The starting design is a nanobody modelled against a bacterial ASCH domain-containing protein, which it meets with its framework, CDR2 and CDR3.

Target: MILGFNKQFKEPILNGSKIHTIRADKNNRWKKGNKIHFATGVRTKDYSQFKFGECKSVQYLRIDYPKCEITGQPIHAPTVQIDNQYITSEEIQELALKDGFKNKADFFKWFKDDFEGVLIHWTNFKY

Starting nanobody: EVQLVESGGGVVQPGGSLRLSCVASRIILSLDTVAWYRQTPGNQRDWLATIYENTPPSYADSVKGRFTVSRDNAKNTVYLQMNSLRPEDTALYYCRDRDNFYWGQGTLVTVSS

Predicted starting complex, target first:
Amino acid sequence: MILGFNKQFKEPILNGSKIHTIRADKNNRWKKGNKIHFATGVRTKDYSQFKFGECKSVQYLRIDYPKCEITGQPIHAPTVQIDNQYITSEEIQELALKDGFKNKADFFKWFKDDFEGVLIHWTNFKY
Amino acid sequence: EVQLVESGGGVVQPGGSLRLSCVASRIILSLDTVAWYRQTPGNQRDWLATIYENTPPSYADSVKGRFTVSRDNAKNTVYLQMNSLRPEDTALYYCRDRDNFYWGQGTLVTVSS
């Protein structure tokens, strides 16, 4: 299966600091044993496969941005669940770093709305 | 906590070779993903190569074909074999484990005639 990445994630994948990716996977396609073709420029003339790997495990991920039903204003900071367990602010920082972001602030700039999907792991690490 | 120690740097002529070593200063379960970097004064560290547990190594374009990363699991050691060295390879060289966020002292490589 092909995983496409923004160019900023190529070096973090290659140097080992990024060890998983977060995808919607609405059809539940990702499972342990799936082969991974890491690529940039998917669906463009600049398509480039740069690494081969394997899905080692999959974990459920959910991000919620709670808002007041009346005002629409944020109630508190976004929350993150992995396998239906809320994780702490410190654990969110670890998730962000291992997903190839500089910090959790940059992670939430990328995931700026409610999100439901999966962590696709290509190492033996799990949360 | 785990400290990686680089060694094997020295002075070599252009076209020469060196082998750098990266060893854990304490016993750990394994070095599964180790990356090599280099740094010149006033610049950021540049990624060079990574050795993985179960997939082929990766190399930066600047060193591909000249540098080879390998491991000896019995010695818990990762090596960087550097061939066809050039003056621009002069730098302080570091290794880093995936889970270690600290930099060691590095090992100096000087390529000059």

Numbering is sequential along each chain, not by an antibody scheme. The binder's framework Trp47 rests against target helix residues Glu11, Leu14 and Asn15. In CDR2, Thr50 and Tyr52 hydrogen-bond to the backbone of target Leu14, with Ser58 alongside. In CDR3, Arg98 lies against target Ile19, and Asp99 forms a salt bridge with target Lys98.

All structures and outcomes here are computed, not measured. Each step mutates the baseline, the best binder so far.

Q: What does tryptophan in place of Asp99 do in CDR3?

A: It ranks lower and is dropped. The charge that paired with target Lys98 is gone, and no reliable pose emerges.

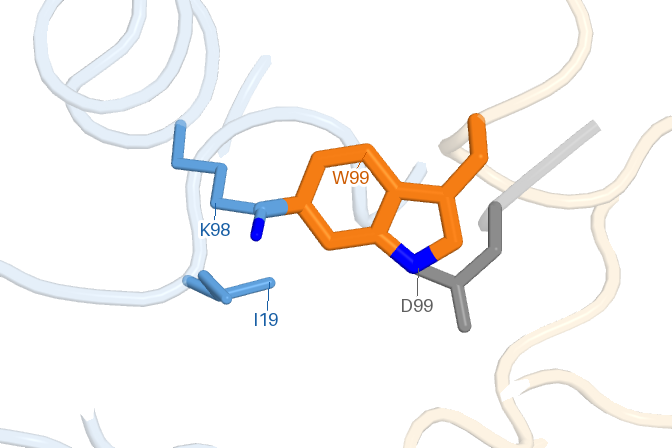
Tryptophan (orange) in place of Asp99 (gray), with target Ile19 and Lys98 (blue). Throughout, dashed lines are the polar contacts of just the one model drawn; some don't hold up in repeat predictions, and the text doesn't count them.

Q: How about phenylalanine in place of Tyr52 and arginine in place of Ser58, in CDR2?

A: The pair ranks lower. Both original residues met target Leu14, but the variant's placement is uncertain, and neither mutation can be singled out.

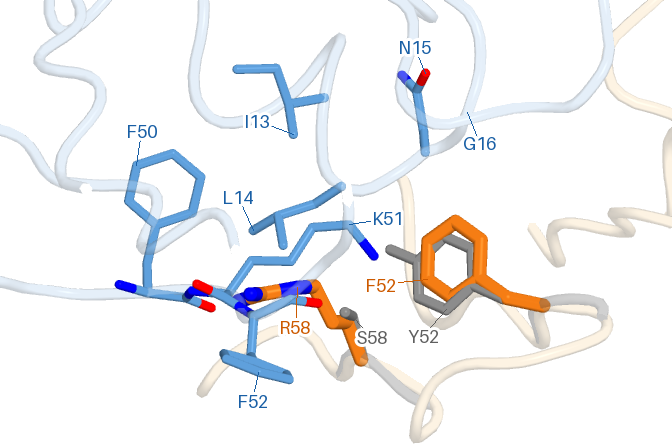
Phe52 and Arg58 overlaid on the earlier pose, with target Leu14, Asn15 and Lys51.

Q: What follows from valine in place of Thr33 in CDR1 and leucine in place of Thr55 in CDR2?

A: This also ranks lower. Thr33 only grazed target Gly16, and Thr55 the stretch from target Lys51 to Gly53. Such faint contacts do not explain why the variant lacks a dependable pose.

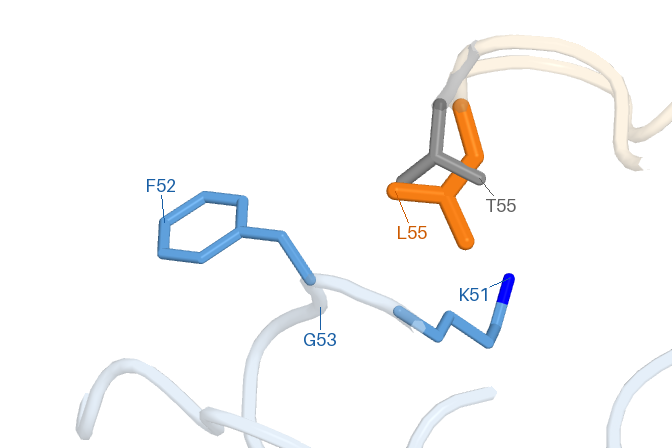
Leucine in place of Thr55, overlaid on the earlier pose, with target Lys51, Phe52 and Gly53.

Q: And alanine in place of Ser58 in CDR2, with leucine in place of Arg98 in CDR3?

A: The design ranks far higher and becomes the baseline. Ala58 still meets target Leu14, while Leu98 gives up arginine's contact with target Ile19. The pose shifts: framework Tyr37 now bonds to the backbone of target Asn15, and binder Tyr52 and Thr55 settle against target Leu14 and Lys51, respectively. The salt bridge and some helix contacts are lost. The new seating may explain the gain, which belongs to the pair.

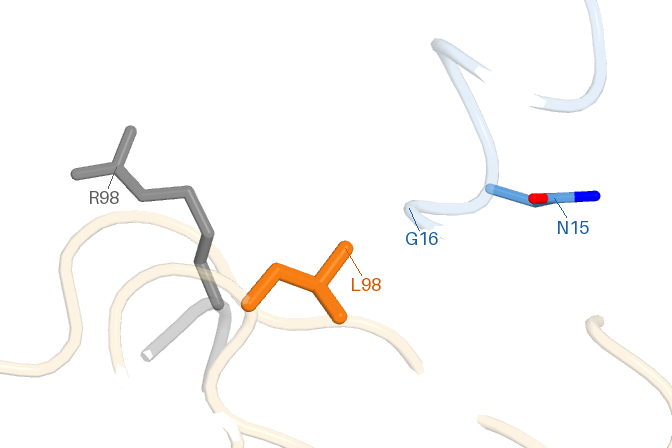
Leucine in place of Arg98, the old binder overlaid on the new pose, with target Asn15 and Gly16.

Q: How does aspartate in place of Phe101 fare in CDR3?

A: It ranks about level and is not kept. The ring lay against target Ile19, Thr123 and Phe125, whereas aspartate makes no lasting contact. The contacts do not explain why this costs so little.

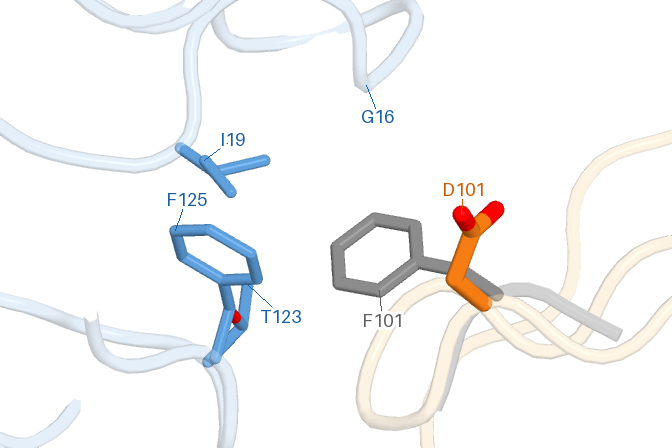
Aspartate in place of Phe101, with target Ile19, Thr123 and Phe125.

Q: What if CDR2 takes lysine in place of Thr50 and phenylalanine in place of Tyr52?

A: It ranks far lower. Both hydroxyls available to bond with the backbone of target Leu14 disappear, and no convincing pose remains. A long, charged lysine may fit poorly so near the helix.

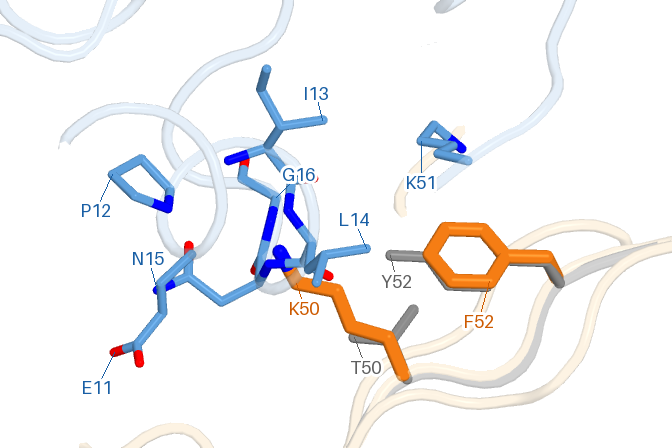
Lys50 and Phe52 overlaid on the earlier pose, with target Glu11 through Gly16 and Lys51.

Q: What about glutamate in place of Thr55 and leucine in place of Asp99?

A: Together they rank far lower. Thr55 touched target Lys51 and bonded to the backbone of target Phe52, while Asp99 paired backbone to backbone with target Asn124. With both sites altered, the variant cannot be placed reliably.

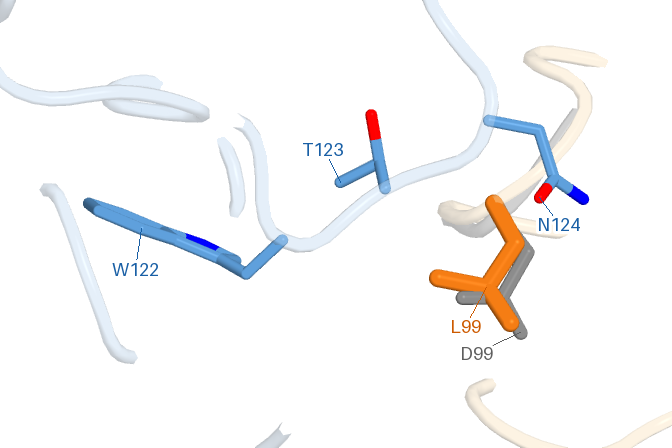
Leucine in place of Asp99, overlaid on the earlier pose, with target Trp122, Thr123 and Asn124.

Q: What does isoleucine in place of Thr55 do alone?

A: It ranks far lower, with an uncertain pose. Isoleucine branches like threonine but is larger and has no hydroxyl, suggesting that the backbone of target Phe52 favors a small hydrogen-bonding partner.

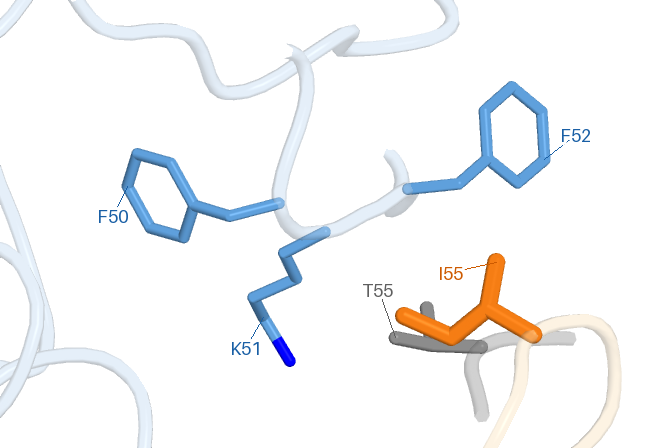
Isoleucine in place of Thr55, with target Phe50, Lys51 and Phe52.

Q: How do glutamine in place of Tyr52 and lysine in place of Glu53 fare in CDR2?

A: They rank higher, and both are kept. Gln52 leaves target Leu14, stays against Lys51 and bonds to the backbone of target Phe52, as binder Thr55 loses its strand contacts. Binder Trp47 regains target Leu14. Position 53 has no steady contact before or after, so its share is unclear.

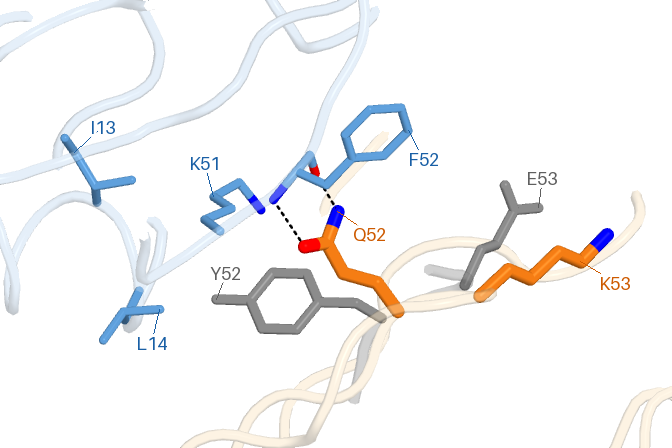
The new Gln52 and Lys53, with target Leu14, Lys51 and Phe52.

Q: What comes of valine in place of Asn100 in CDR3?

A: The variant ranks far lower. Asparagine hydrogen-bonded to target Asn124, which valine only brushes. Losing that polar partnership is the likely cause.

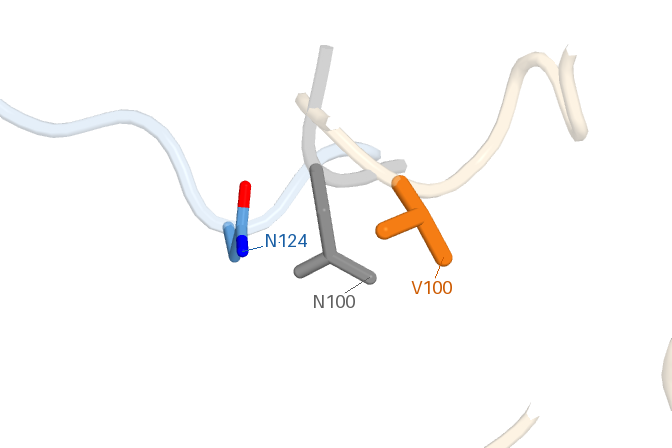
Valine in place of Asn100, with target Asn124.

Q: And lysine in place of Asp99, next door?

A: This ranks far lower too, without a trustworthy pose. Asp99 bonded to target Asn124 through its backbone, so the reversed charge may act indirectly, perhaps by unsettling the loop.

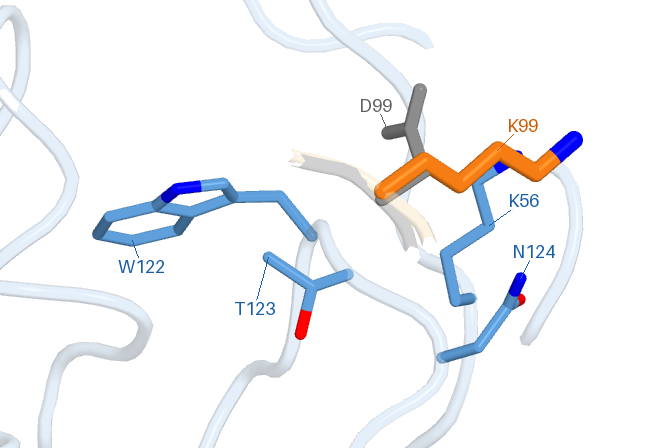
Lysine in place of Asp99, overlaid on the earlier pose, with target Lys56, Trp122 and Asn124.

Q: What happens with phenylalanine in place of Gln52?

A: It ranks higher and joins the baseline. The ring lies against both target Leu14 and Lys51. Glutamine's bond is lost, but binder Thr55 recovers its hold on target Lys51 and Phe52. A nonpolar ring plausibly suits the leucine and the hydrocarbon stem of the lysine.

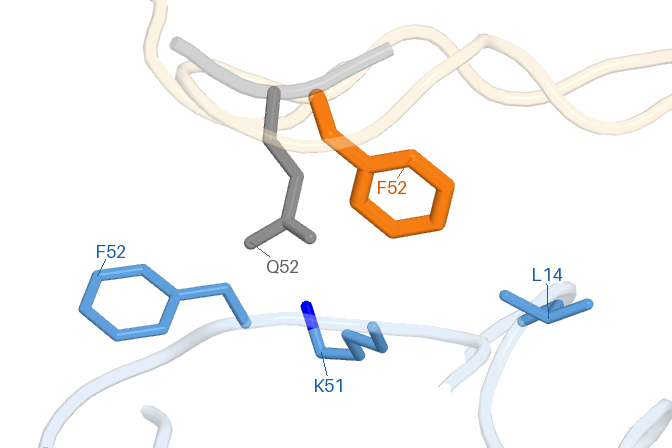
Phenylalanine in place of Gln52, with target Leu14, Lys51 and Phe52.

Q: What about serine in place of Thr55 and asparagine in place of Leu98?

A: The pair ranks higher and is carried forward. Serine keeps the bond to the backbone of target Phe52, though not the Lys51 contact. Asn98 only skims target Gly16, where leucine rested, and binder Arg96 gains a bond to that glycine's backbone. This added bond may account for the improvement.

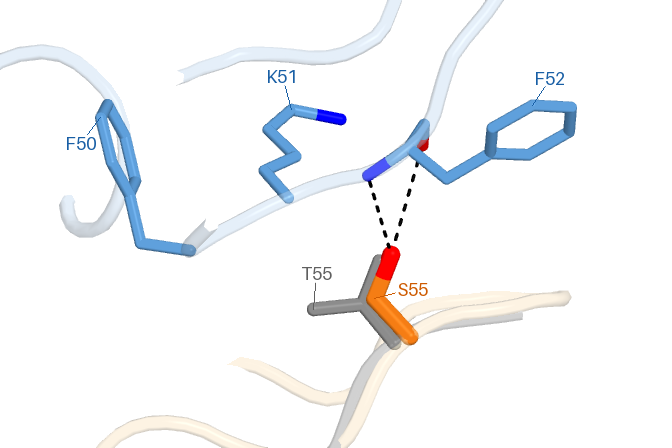
Serine in place of Thr55, with target Phe50, Lys51 and Phe52.

Q: How does the binder fare with aspartate in place of Phe52 and tyrosine in place of Phe101?

A: It ranks far lower. Asp52 gains a salt bridge with target Lys51, and Tyr101 adds a bond to target Thr123 and contact with Phe125. Losing the ring against target Leu14 may outweigh these additions, though neither mutation is tested alone.

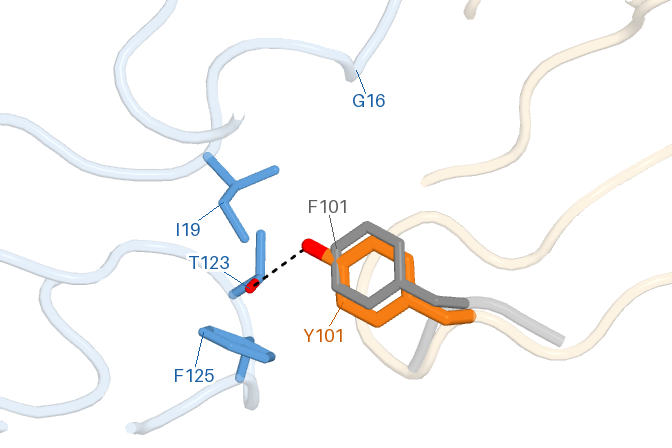
Tyrosine in place of Phe101, with target Ile19, Thr123 and Phe125.

Q: What do valine in place of Ala58 and proline in place of Asp99 bring?

A: They rank far lower, with no settled pose. Valine could crowd target Leu14, where alanine fitted. Proline restricts the backbone and lacks an amide hydrogen, which could disrupt the pairing with target Asn124.

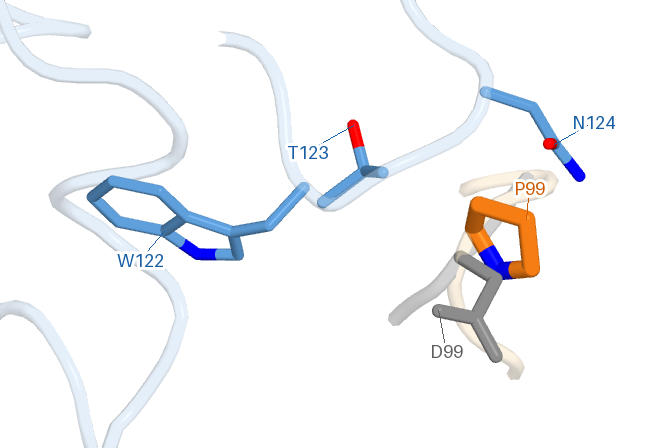
Proline in place of Asp99, overlaid on the earlier pose, with target Trp122, Thr123 and Asn124.

Q: And isoleucine in place of Asn54 in CDR2, with glutamine in place of Asp99?

A: The ranking is essentially unchanged, so the baseline stays. Ile54 meets target Phe52 more fully, and Gln99 keeps the Asn124 pairing while adding a bond to the backbone of target Trp122. Binder Trp47 loses target Leu14, perhaps offsetting these gains.

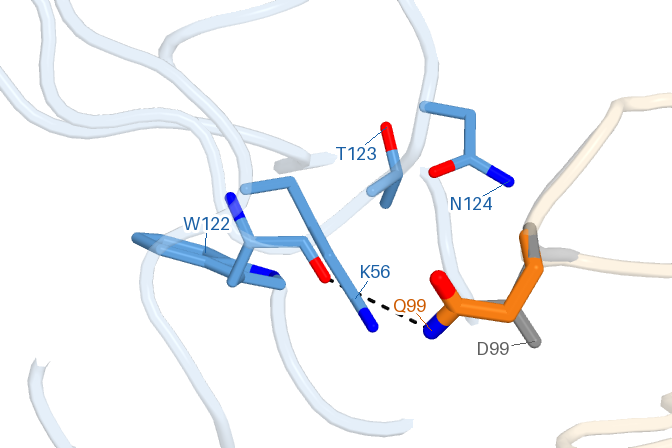
Glutamine in place of Asp99, with target Lys56, Trp122 and Asn124.

Q: What if CDR2 has asparagine in place of Thr50 and leucine in place of Ser55?

A: The result ranks far lower and cannot be placed with confidence. The original residues bonded to the backbones of target Leu14 and Phe52, respectively, so two small polar anchors are probably disturbed at once.

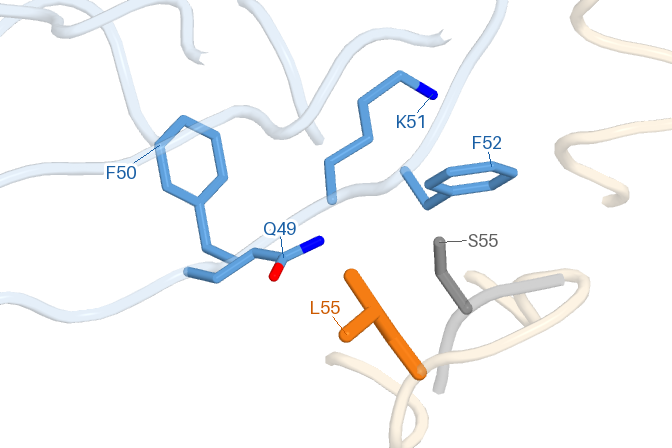
Leucine in place of Ser55, overlaid on the earlier pose, with target Gln49 through Phe52.

Q: How do aspartate in place of Asn98 and serine in place of Asp99 fare?

A: They rank far lower. Position 98 still only skims the target, and the backbone pairing with target Asn124 survives. Binder Trp47 loses target Leu14, but it did so in the previous step too, so the contacts leave this drop unexplained.

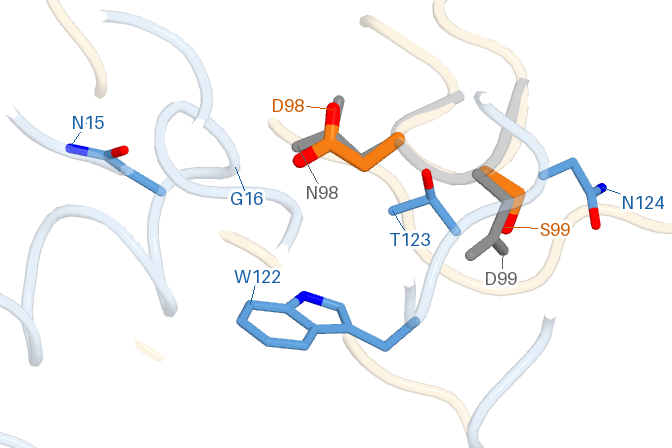
The new Asp98 and Ser99, with target Asn15, Gly16, Thr123 and Asn124.

The best design carries Phe52, Lys53, Ser55, Ala58 and Asn98. It ranks far higher than the start, and its interface is confidently predicted.

Final nanobody: EVQLVESGGGVVQPGGSLRLSCVASRIILSLDTVAWYRQTPGNQRDWLATIFKNSPPAYADSVKGRFTVSRDNAKNTVYLQMNSLRPEDTALYYCRDNDNFYWGQGTLVTVSS

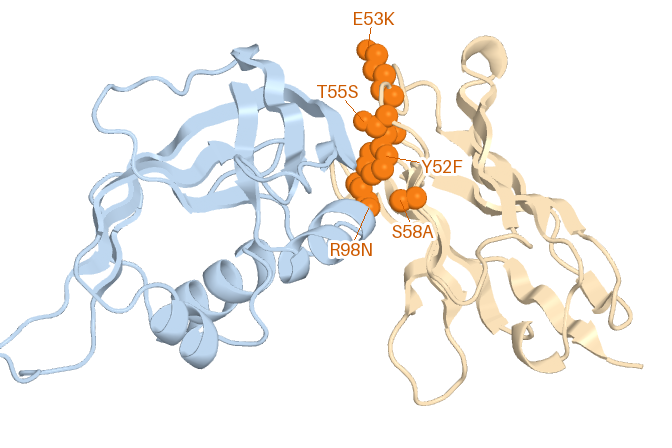
The final complex, with the target pale blue, the binder pale orange and side chains that differ from the start as orange spheres.

The predictions favor nonpolar cover around target Leu14, supplied by binder Trp47, an aromatic ring at 52 and a small Ala58. Around that patch they favor hydrogen bonds to the target's backbone: binder Tyr37 to Asn15, Thr50 to Leu14, Arg96 to Gly16, and a small hydroxyl side chain at 55 to Phe52. Target Asn124 is held by the backbone of binder Asp99 and by a polar Asn100. Binder Phe101 covers target Ile19 and Thr123, but appears less essential.

The predictions disfavor larger side chains at binder position 55, tryptophan or lysine at 99, and valine at 100. Replacing Thr50, or introducing aspartate at 52 or 98 or proline at 99, also looks risky, though that evidence comes only from paired mutations. Extra contacts alone do not ensure a higher rank.